Shaping a nanobody against a Planococcaceae 2'-5' RNA ligase

This site on the 2'-5' RNA ligase from Planococcaceae poses a problem of mixed chemistry. Its helices and nearby loops set aromatic and aliphatic side chains beside charges of both signs, so a binder has to cover nonpolar surface without leaving polar groups cut off from water and unpaired. The binder here is a nanobody. All structures and binding outcomes below are computed predictions, with nothing measured.

Target sequence: MQVLVLRFDYKLSTKLEHDSKDLHLASRRGNETQMPPHISLFSFEKINPATLKEQVNKWIEQQKQLDISFSSLGFFKQNGTFFVAPVVTKELETFHRELFSLISHLHTNEISPYLPGKWVPHSSLINKVPLTAWGPLFQRASLAFEPQSGKAVALECWSIVNGHAQTEWTYFLK

Starting nanobody: QVQLVESGGGLVQVGGSLRLSCVVSGSISSTSAMGWYRQAPGKRREMVADIVARGFTNYAGSVKGRFTISRDNAKKTSYLQMNNVKPEDTGVYYCRLIDDGIYWGQGTQVTVSS

Predicted starting complex, target first:
């Protein structure tokens, strides 16, 4: 599986890593390897990362860094996911729509949660939280939550292998 | 309701030219993306060209150098200029809009005759 992701500046990434680690420790999952903090833009069942790179390379050179303001804590109950949600700025929405336009012909599933109009931008803090741990853990997350701001500084392509992200390429935003 | 209306399809001789137009009715955002796809008989719909509101374009390799996509944001219209057409270009051409969702036109037939 390949994923296109936004990566944050060092300060914001470090804060989100700390918040994620705190939840993993509190749930006795401190030994799990964490994916770096990110917002997922698209996923592909299988695609050559070089093909994606060729589709975006000229477009990405014109893209500025995006202001990211994590203003709320949320969850996806179906997946047991706790996340921070960014303010959906016009710039973030435009970035996603333009990227989709460039790559959608490359075997994008129309029922994907990343489709324009269906996409819920988020940065996961912890996944697969069982119902038995839900109440206390979400209470901890909500009490610890502070609004956080920074920049999305890079577009990356990842391959997901056994639940771990392998970075295939990185493009830094201006 | 957003609706897409294609026009300009028809019969064209090999090596000839044809211009397709797609007019969007309804409200669209200033950040919308527009594109053209085509479907030959018995084949999957394939991308031909895309253009974003800021004018950045992308083309399928099979049409690069022969086709040009453009847009008029004031008229909410995209254009596909098809030059030096080949028999392989025969098919139904669909306009696509990416805005608050994905919208498709009903298609316009292009037939390249020898």
């Amino acid at each position: 599986m390949q994923v296109l992701v936004l990566r944050f500046d060092y300060k914001l990434s470090t804060k989100l890593e700390h918040d994620s680690k705190d939840l993993h420790l509190a749930s006795r999952r401190g030994n799990e390897t964490q994916m770096p903090p990110h917002i997922s833009l698209f996923s592909f069942e299988k695609i050559n990362p070089a093909t994606l790179k060729e589709q975006v390379n000229k477009w990405i050179e014109q893209q500025k860094q995006l202001d990211i303001s994590f203003s709320s804590l949320g969850f996806f109950k179906q997946n047991g996911t706790f996340f921070v949600a960014p303010v959906v700025t016009k710039e973030l929405e435009t970035f996603h729509r333009e990227l989709f336009s460039l790559i959608s012909h490359l075997h994008t599933n129309e029922i994907s949660p990343y489709l324009p109009g269906k996409w819920v931008p988020h940065s996961s803090l912890i996944n697969k939280v069982p119902l038995t741990a839900w109440g206390p853990l979400f209470q901890r997350a909500s009490l610890a939550f502070e609004p956080q701001s920074g920049k999305a500084v890079a577009l990356e392509c990842w391959s997901i292998v056994n639940g771990h992200a392998q970075t295939e390429w990185t493009y830094f935003l201006k | 309701q957003v609706q897409l209306v294609e026009s300009g399809g028809g019969l064209v001789q090999v090596g000839g030219s044809l211009r397709l137009s797609c007019v969007v009715s309804g409200s669209i955002s200033s950040t919308s993306a527009m594109g053209w796809y085509r479907q030959a008989p018995g084949k999957r719909r394939e991308m031909v060209a895309d253009i974003v509101a800021r004018g950045f374009t992308n083309y399928a390799g099979s049409v690069k150098g022969r086709f040009t996509i453009s847009r008029d944001n004031a008229k909410k219209t995209s254009y596909l200029q098809m030059n030096n057409v080949k028999p392989e270009d025969t098919g139904v051409y669909y306009c696509r809009l990416i805005d608050d969702g994905i919208y498709w036109g009903q298609g316009t037939q292009v037939t390249v005759s020898s």

Numbering runs sequentially along each chain and follows no antibody scheme. In the starting model, the binder's CDR1 lies against target Lys90, Thr94 and Arg97. CDR2 meets target Glu98 and Leu102 and the helix bearing Trp59, while CDR3 reaches Arg97, Phe100, Ser101, Ser104 and Pro116. The binder's framework residues Tyr37 and Met47 rest against target His105.

Trial 1. Asn58Gln in the binder's CDR2 is predicted to strengthen binding. Asn58 hydrogen bonds to target Gln55 and lies against Leu102. Gln58 keeps the Leu102 packing but moves its hydrogen bond to that residue's backbone, and binder Arg54 gains contact with target Thr94. The extra methylene probably lets the amide reach a better-placed partner. This variant becomes the current lead.

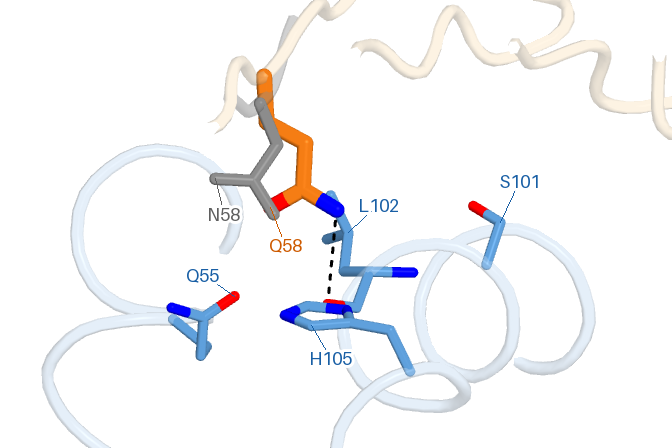
Asn58Gln near target Gln55, Ser101, Leu102 and His105, with the old side chain gray, the new one orange and the target residues blue. Only one of the repeated predictions is pictured each time, with dashes for its possible hydrogen bonds; the description keeps to bonds found in a majority of the models.

Trial 2. With Ser32Thr/Ala33Arg/Asp50Glu, the binder's predicted hold on the target loosens greatly. In the current lead, Ser32 of CDR1 only grazes target Arg97, while Ala33 of CDR1 and Asp50 of CDR2 just reach Ser101. The variant cannot be placed reliably, so its contacts are unknown. All three side chains grow, which may crowd the helix, but none can be blamed individually.

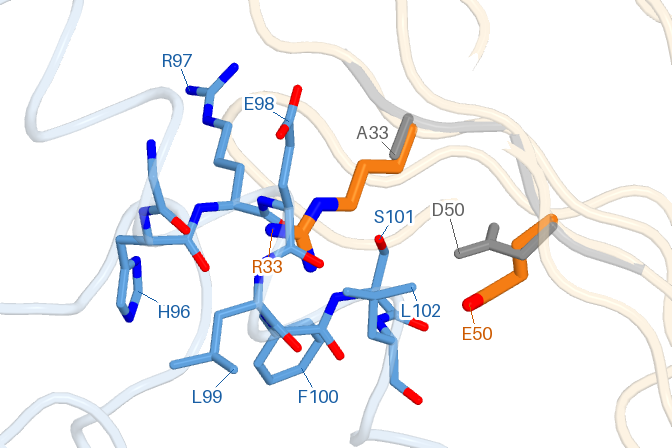
Ala33Arg and Asp50Glu, laid onto the earlier design's pose, along target Phe95 to Leu102.

Trial 3. Against the current lead, Phe56Met/Arg96Thr likely loses on predicted binding, and by a wide margin. The CDR2 ring of Phe56 lies against target Lys58, Trp59 and Leu102, and Arg96 of CDR3 hydrogen bonds to target Ser104. No dependable complex emerges for the variant. A flexible methionine may fill the ring's place poorly, and threonine may fall short of Ser104, but the two effects are not separated.

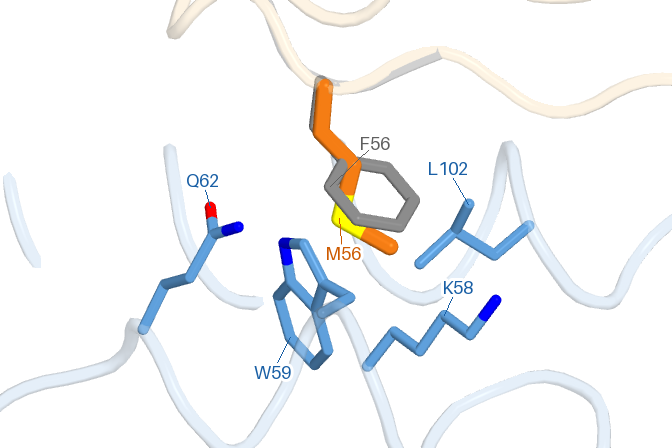
Phe56Met, laid onto the earlier design's pose, among target Lys58, Trp59, Gln62 and Leu102.

Trial 4. Gln58Asn/Asp99Asn is modelled as weaker than the current lead. Binder position 58 returns to its hydrogen bond with target Gln55 and lets go of Leu102. In CDR3, Asn99 keeps a backbone hydrogen bond to target Arg97 but lacks the charge for the salt bridge. Binder Phe56 also loses its packing with target Lys58 and Leu102, as does binder Arg54 with Thr94, which suggests a looser seat for CDR2 as a whole.

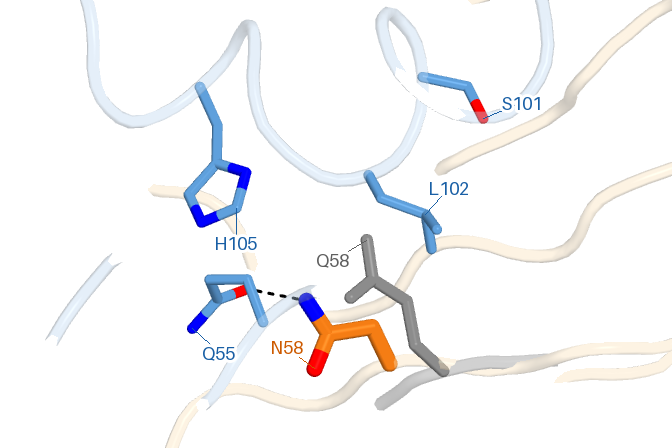
Gln58Asn beside target Gln55, Ser101, Leu102 and His105.

Trial 5. The Ala33Trp/Arg54Lys/Phe56Ile change badly hurts predicted binding. Arg54 of CDR2 forms a salt bridge with target Glu98, hydrogen bonds to Gln63 and leans on Thr94. Lysine keeps the charge but lacks the broad guanidinium group. Meanwhile isoleucine replaces the ring against target Trp59, and tryptophan adds bulk near Ser101. Any of these could upset the fit, and the variant's placement is too uncertain to say which.

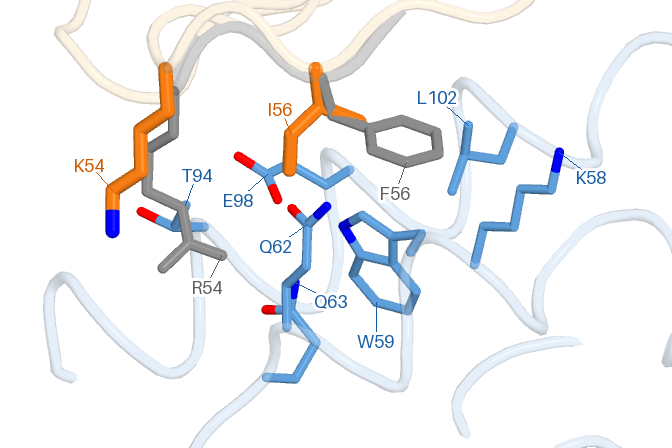
Phe56Ile and Arg54Lys, laid onto the earlier design's pose, near target Trp59, Gln63, Glu98 and Leu102.

Trial 6. Computed affinity following Ser32Ala/Val52Leu/Gly101Asp turns out much higher. In CDR2, Val52 touches target Glu98, whereas the longer Leu52 spans Glu98 and Leu102. Binder position 32 stays marginal to target Arg97, and position 101 of CDR3 shifts its faint contact from Pro116 to Leu115. Next to it, binder Asp100 gains a backbone-to-backbone hydrogen bond with target Gly117. Better nonpolar coverage and this loop pairing plausibly outweigh the packing lost at target Thr94 and Pro116, although no single substitution can take the credit. All three pass into the current lead.

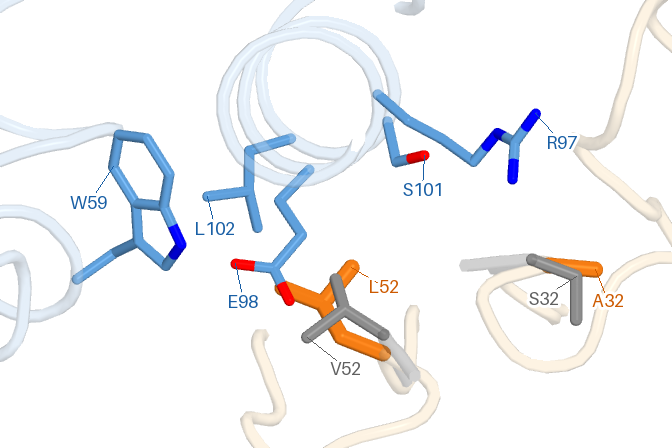
Val52Leu and Ser32Ala with target Trp59, Arg97, Glu98, Ser101 and Leu102.

Trial 7. Ser29Arg/Ala33Gly/Ile98Tyr in the binder is predicted to weaken binding severely. Ser29 of CDR1 hydrogen bonds to target Arg97, Ala33 skims Ser101, and Ile98 of CDR3 sits against Phe100 and Ser101. The variant finds no trustworthy orientation. Possible causes include repulsion between the new arginine and Arg97, a more flexible CDR1 with glycine, and a tyrosine too large for the isoleucine's space.

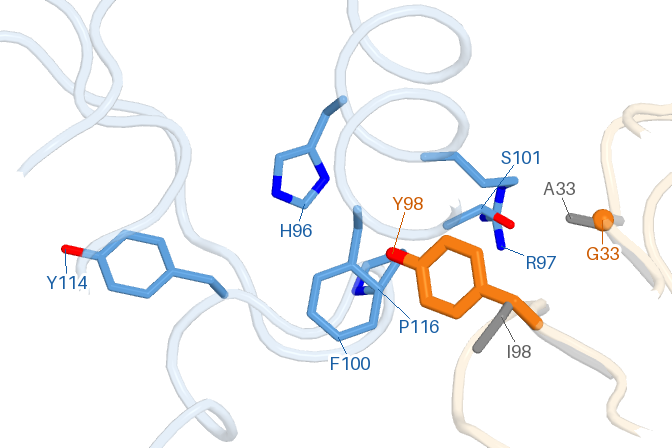
Ile98Tyr and Ala33Gly near target Arg97, Phe100, Ser101 and Pro116.

Trial 8. With Ala32Asn/Leu52Thr/Asp101Gly, the modelled hold on the target loosens sharply. Thr52 still meets target Glu98 but misses Leu102, while Asn32 and Gly101 make only glancing contacts. Binder Asp100 loses its backbone pairing with target Gly117, and binder Arg96 its hydrogen bond to the Ser101 backbone. New CDR1 contacts with target Lys90 and Glu93 evidently do not compensate. The contacts gained in trial 6 disappear together, which supports their value without separating them.

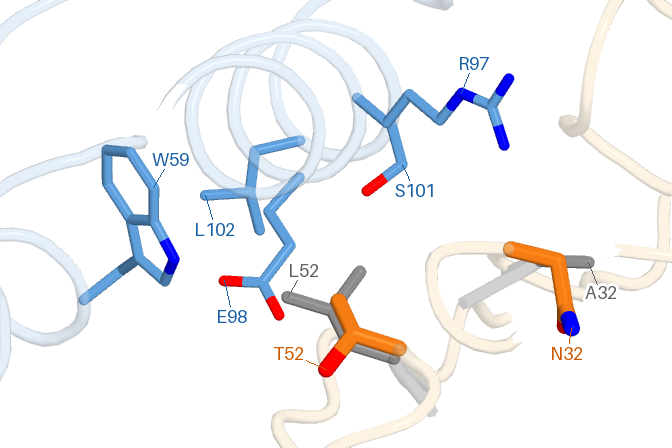
Leu52Thr and Ala32Asn with target Trp59, Arg97, Glu98, Ser101 and Leu102.

Trial 9. Against the current lead, Asp99Asn likely ties on predicted binding. The salt bridge to target Arg97 gives way to a backbone hydrogen bond, and binder Phe56 picks up contact with target Gln62. The charge at position 99 therefore seems dispensable here. That points toward Gln58Asn as the costlier part of trial 4, though the background has since changed. The current lead keeps Asp99.

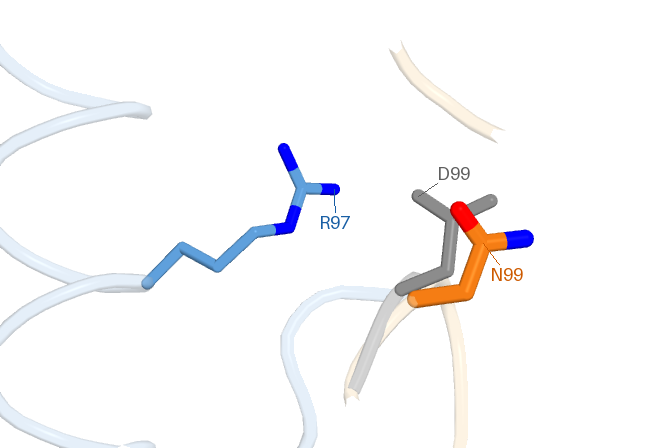
Asp99Asn beside target Arg97.

Trial 10. Ile98Leu is computed to bind more weakly than the current lead. Leu98 retains target Phe100 and Ser101 and even adds Pro116. Elsewhere, however, binder Ser29 loses its hydrogen bond to target Arg97, and binder Leu52 parts from Leu102. The two side chains are isomers, so shape is the likely cause: moving the branch point may shift how the binder sits on the helix.

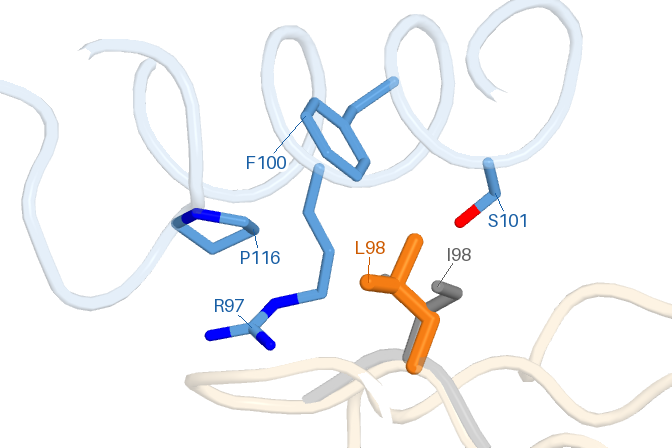
Ile98Leu among target Arg97, Phe100, Ser101 and Pro116.

Trial 11. The Leu52Tyr/Phe56Gln change greatly hurts predicted binding. In the current lead, both CDR2 residues cover target Leu102, with Leu52 also on Glu98 and Phe56 on Lys58 and Trp59. The variant yields no reliable binding geometry. Tyrosine may overfill one position while glutamine brings a polar amide to the largely nonpolar surface at the other.

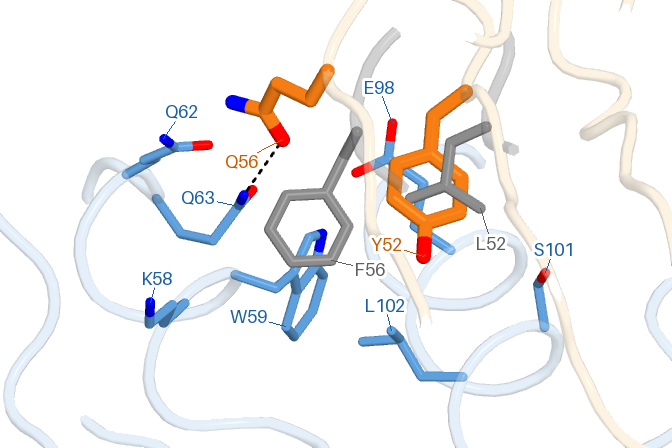
Phe56Gln and Leu52Tyr near target Lys58, Trp59, Glu98 and Leu102.

Trial 12. Expected affinity following Thr31Ile/Arg54Ile/Asp101Asn turns out far lower. Ile31 in CDR1 trades a hydrogen bond to target Arg97 for packing against Thr94 and Arg97. Ile54 gives up the Glu98 salt bridge and the Gln63 hydrogen bond and hardly reaches the target. Asn101 remains peripheral, and binder Arg96 loses its bond to the target Ser101 backbone. Nonpolar contact appears a poor replacement for polar pairing here, although the individual costs are unresolved.

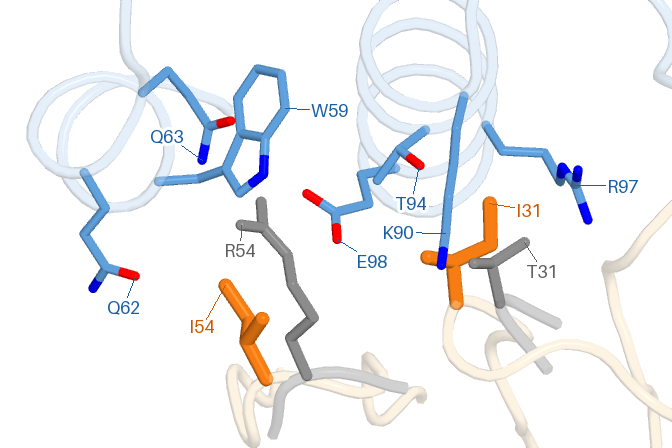
Arg54Ile and Thr31Ile near target Gln63, Thr94, Arg97 and Glu98.

Trial 13. Asp50Leu/Arg96Lys in the binder is predicted to strengthen binding. Asp50 scarcely meets target Ser101, whereas Leu50 settles against both Ser101 and Leu102. Lys96 gives up the arginine's hydrogen bonds to target Ser104 and the Ser101 backbone. Binder Gln58 redirects its hydrogen bonding from target Leu102 to the side chain and backbone of Gln55, while binder Ser29 loses its bond to Arg97 and Leu52 leaves Leu102. Replacing a poorly paired carboxylate with a hydrocarbon beside Leu102 is a plausible source of the gain, but neither substitution is tested alone. Both join the current lead.

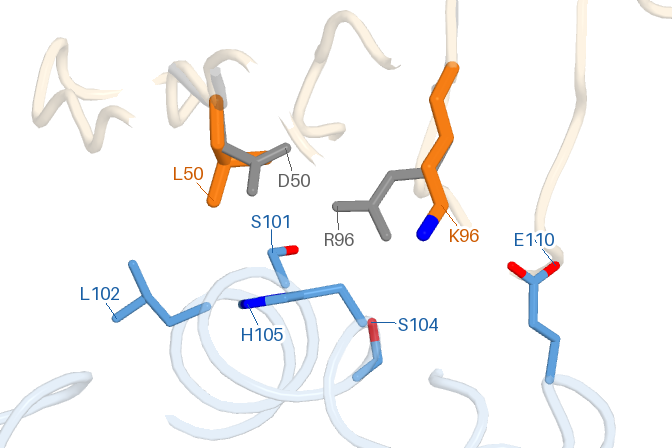
Arg96Lys and Asp50Leu with target Ser101, Leu102, Ser104 and His105.

Trial 14. With Ile102Trp, the binder's computed hold loosens markedly. Ile102 of CDR3 contacts both target Phe100 and Leu115, while tryptophan keeps only Phe100. The backbone bond from binder Asp100 to target Gly117 also disappears. The large indole probably pushes CDR3 away from the target loop.

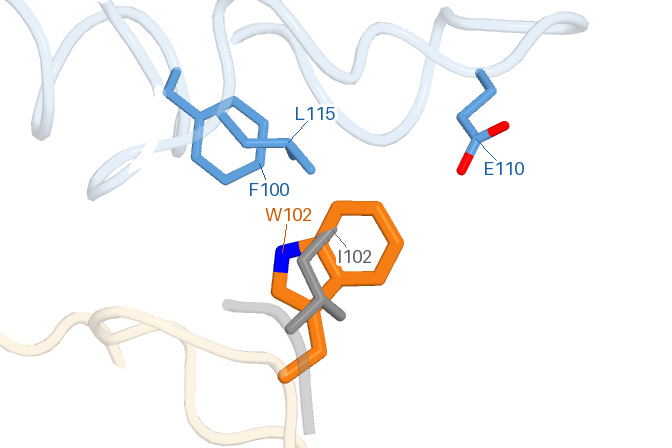
Ile102Trp near target Phe100, Glu110 and Leu115.

Trial 15. Against the current lead, Ile102Lys likely loses heavily on predicted binding. Lysine leaves target Phe100 and Leu115 and finds no stable partner. Binder Asp99 gains packing with target Arg97, but Tyr37 loses its contact with target His105, Leu50 its packing with Ser101, and Gln58 its bond to the Gln55 side chain. Together with trial 14, this suggests that position 102 needs a side chain that is both nonpolar and compact.

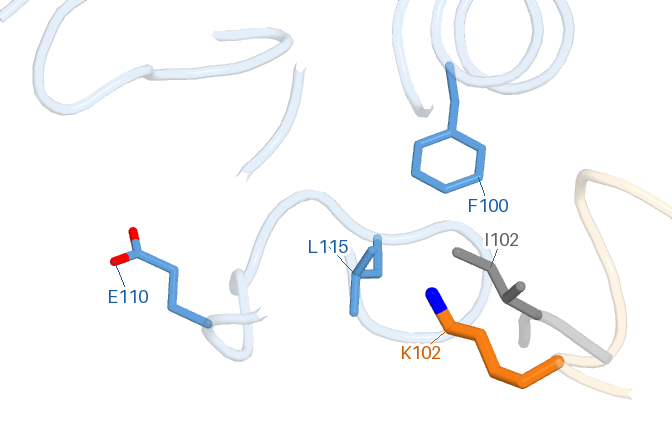
Ile102Lys near target Phe100, Glu110 and Leu115.

Trial 16. Ser29Gln/Ile98His is modelled as far weaker than the current lead. Gln29 turns a faint contact with target Arg97 into a hydrogen bond. His98 keeps Phe100 and Ser101, adds Pro116 and hydrogen bonds to Ser101. Yet binder Asp99 loses its salt bridge to Arg97, and Asp100 its backbone pairing with Gly117. Since trial 9 tolerates losing that salt bridge, a displaced CDR3 is the likelier explanation, though the share of each substitution is unknown.

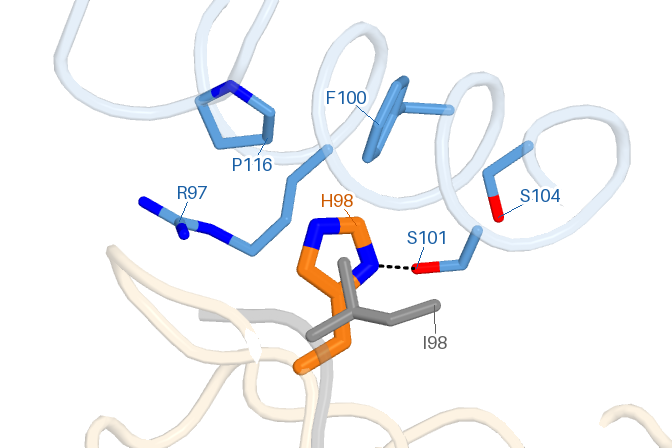
Ile98His among target Arg97, Phe100, Ser101, Ser104 and Pro116.

Trial 17. The Asp100Gly change hurts predicted binding. Asp100 of CDR3 forms a salt bridge with target Arg97 and lies against Gly117, pairing backbone to backbone. Gly100 merely brushes Pro116. Binder Gln58 and Asp99 also lose contacts, which gains at Thr31 and Lys96 do not appear to offset. Glycine could in principle make the same backbone bond, so the aspartate probably helps hold the loop in position as well as supplying charge. The current lead stands.

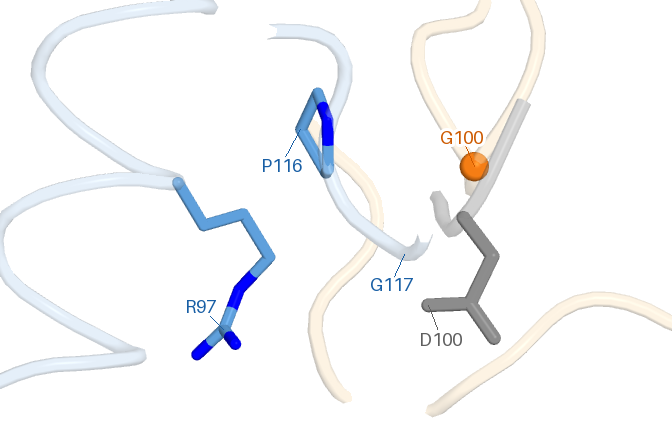
Asp100Gly beside target Arg97, Pro116 and Gly117.

The best design overall is that of trial 13, which carries Ser32Ala/Asp50Leu/Val52Leu/Asn58Gln/Arg96Lys/Gly101Asp. It is predicted to bind far better than the starting nanobody, and its interface is modelled with confidence.

Final sequence: QVQLVESGGGLVQVGGSLRLSCVVSGSISSTAAMGWYRQAPGKRREMVALILARGFTQYAGSVKGRFTISRDNAKKTSYLQMNNVKPEDTGVYYCKLIDDDIYWGQGTQVTVSS

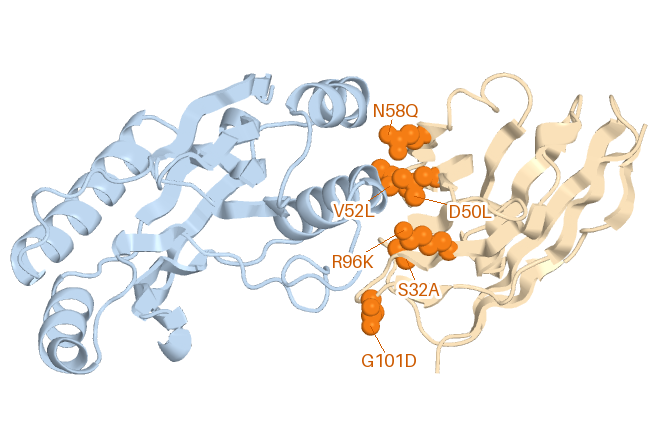
The whole final complex, with the target pale blue, the binder pale orange and the side chains that differ from the start as orange spheres.

For this target, the predictions favor nonpolar cover over the helices, bordered by matched polar groups. In CDR2, that means an aromatic Phe56 against target Lys58, Trp59, Gln62 and Leu102, leucines at 50 and 52 along Glu98, Ser101 and Leu102, and the longer amide of Gln58 between Gln55 and Leu102. In CDR3, compact, branched isoleucines at 98 and 102 meet target Phe100, while framework Tyr37 and Met47 cover His105. At the polar border, binder Arg54 pairs with target Glu98 and Gln63, and binder Thr31, Asp99 and Asp100 engage target Arg97. Asp100 also ties CDR3 to target Gly117, whereas position 99 can accept a neutral amide. The evidence is most direct at binder positions 58, 98, 99, 100 and 102, each of which is changed alone.

The predictions disfavor a bulky ring or a positive charge at binder position 102, glycine at 100, and even a modest change of shape at 98. Less certainly, because the substitutions come in groups, they argue against large residues at 33, replacing the ring at 56, threonine or tyrosine at 52, and nonpolar side chains at 31 and 54. They favor keeping CDR2 and CDR3 seated together over adding a local contact at the expense of that fit.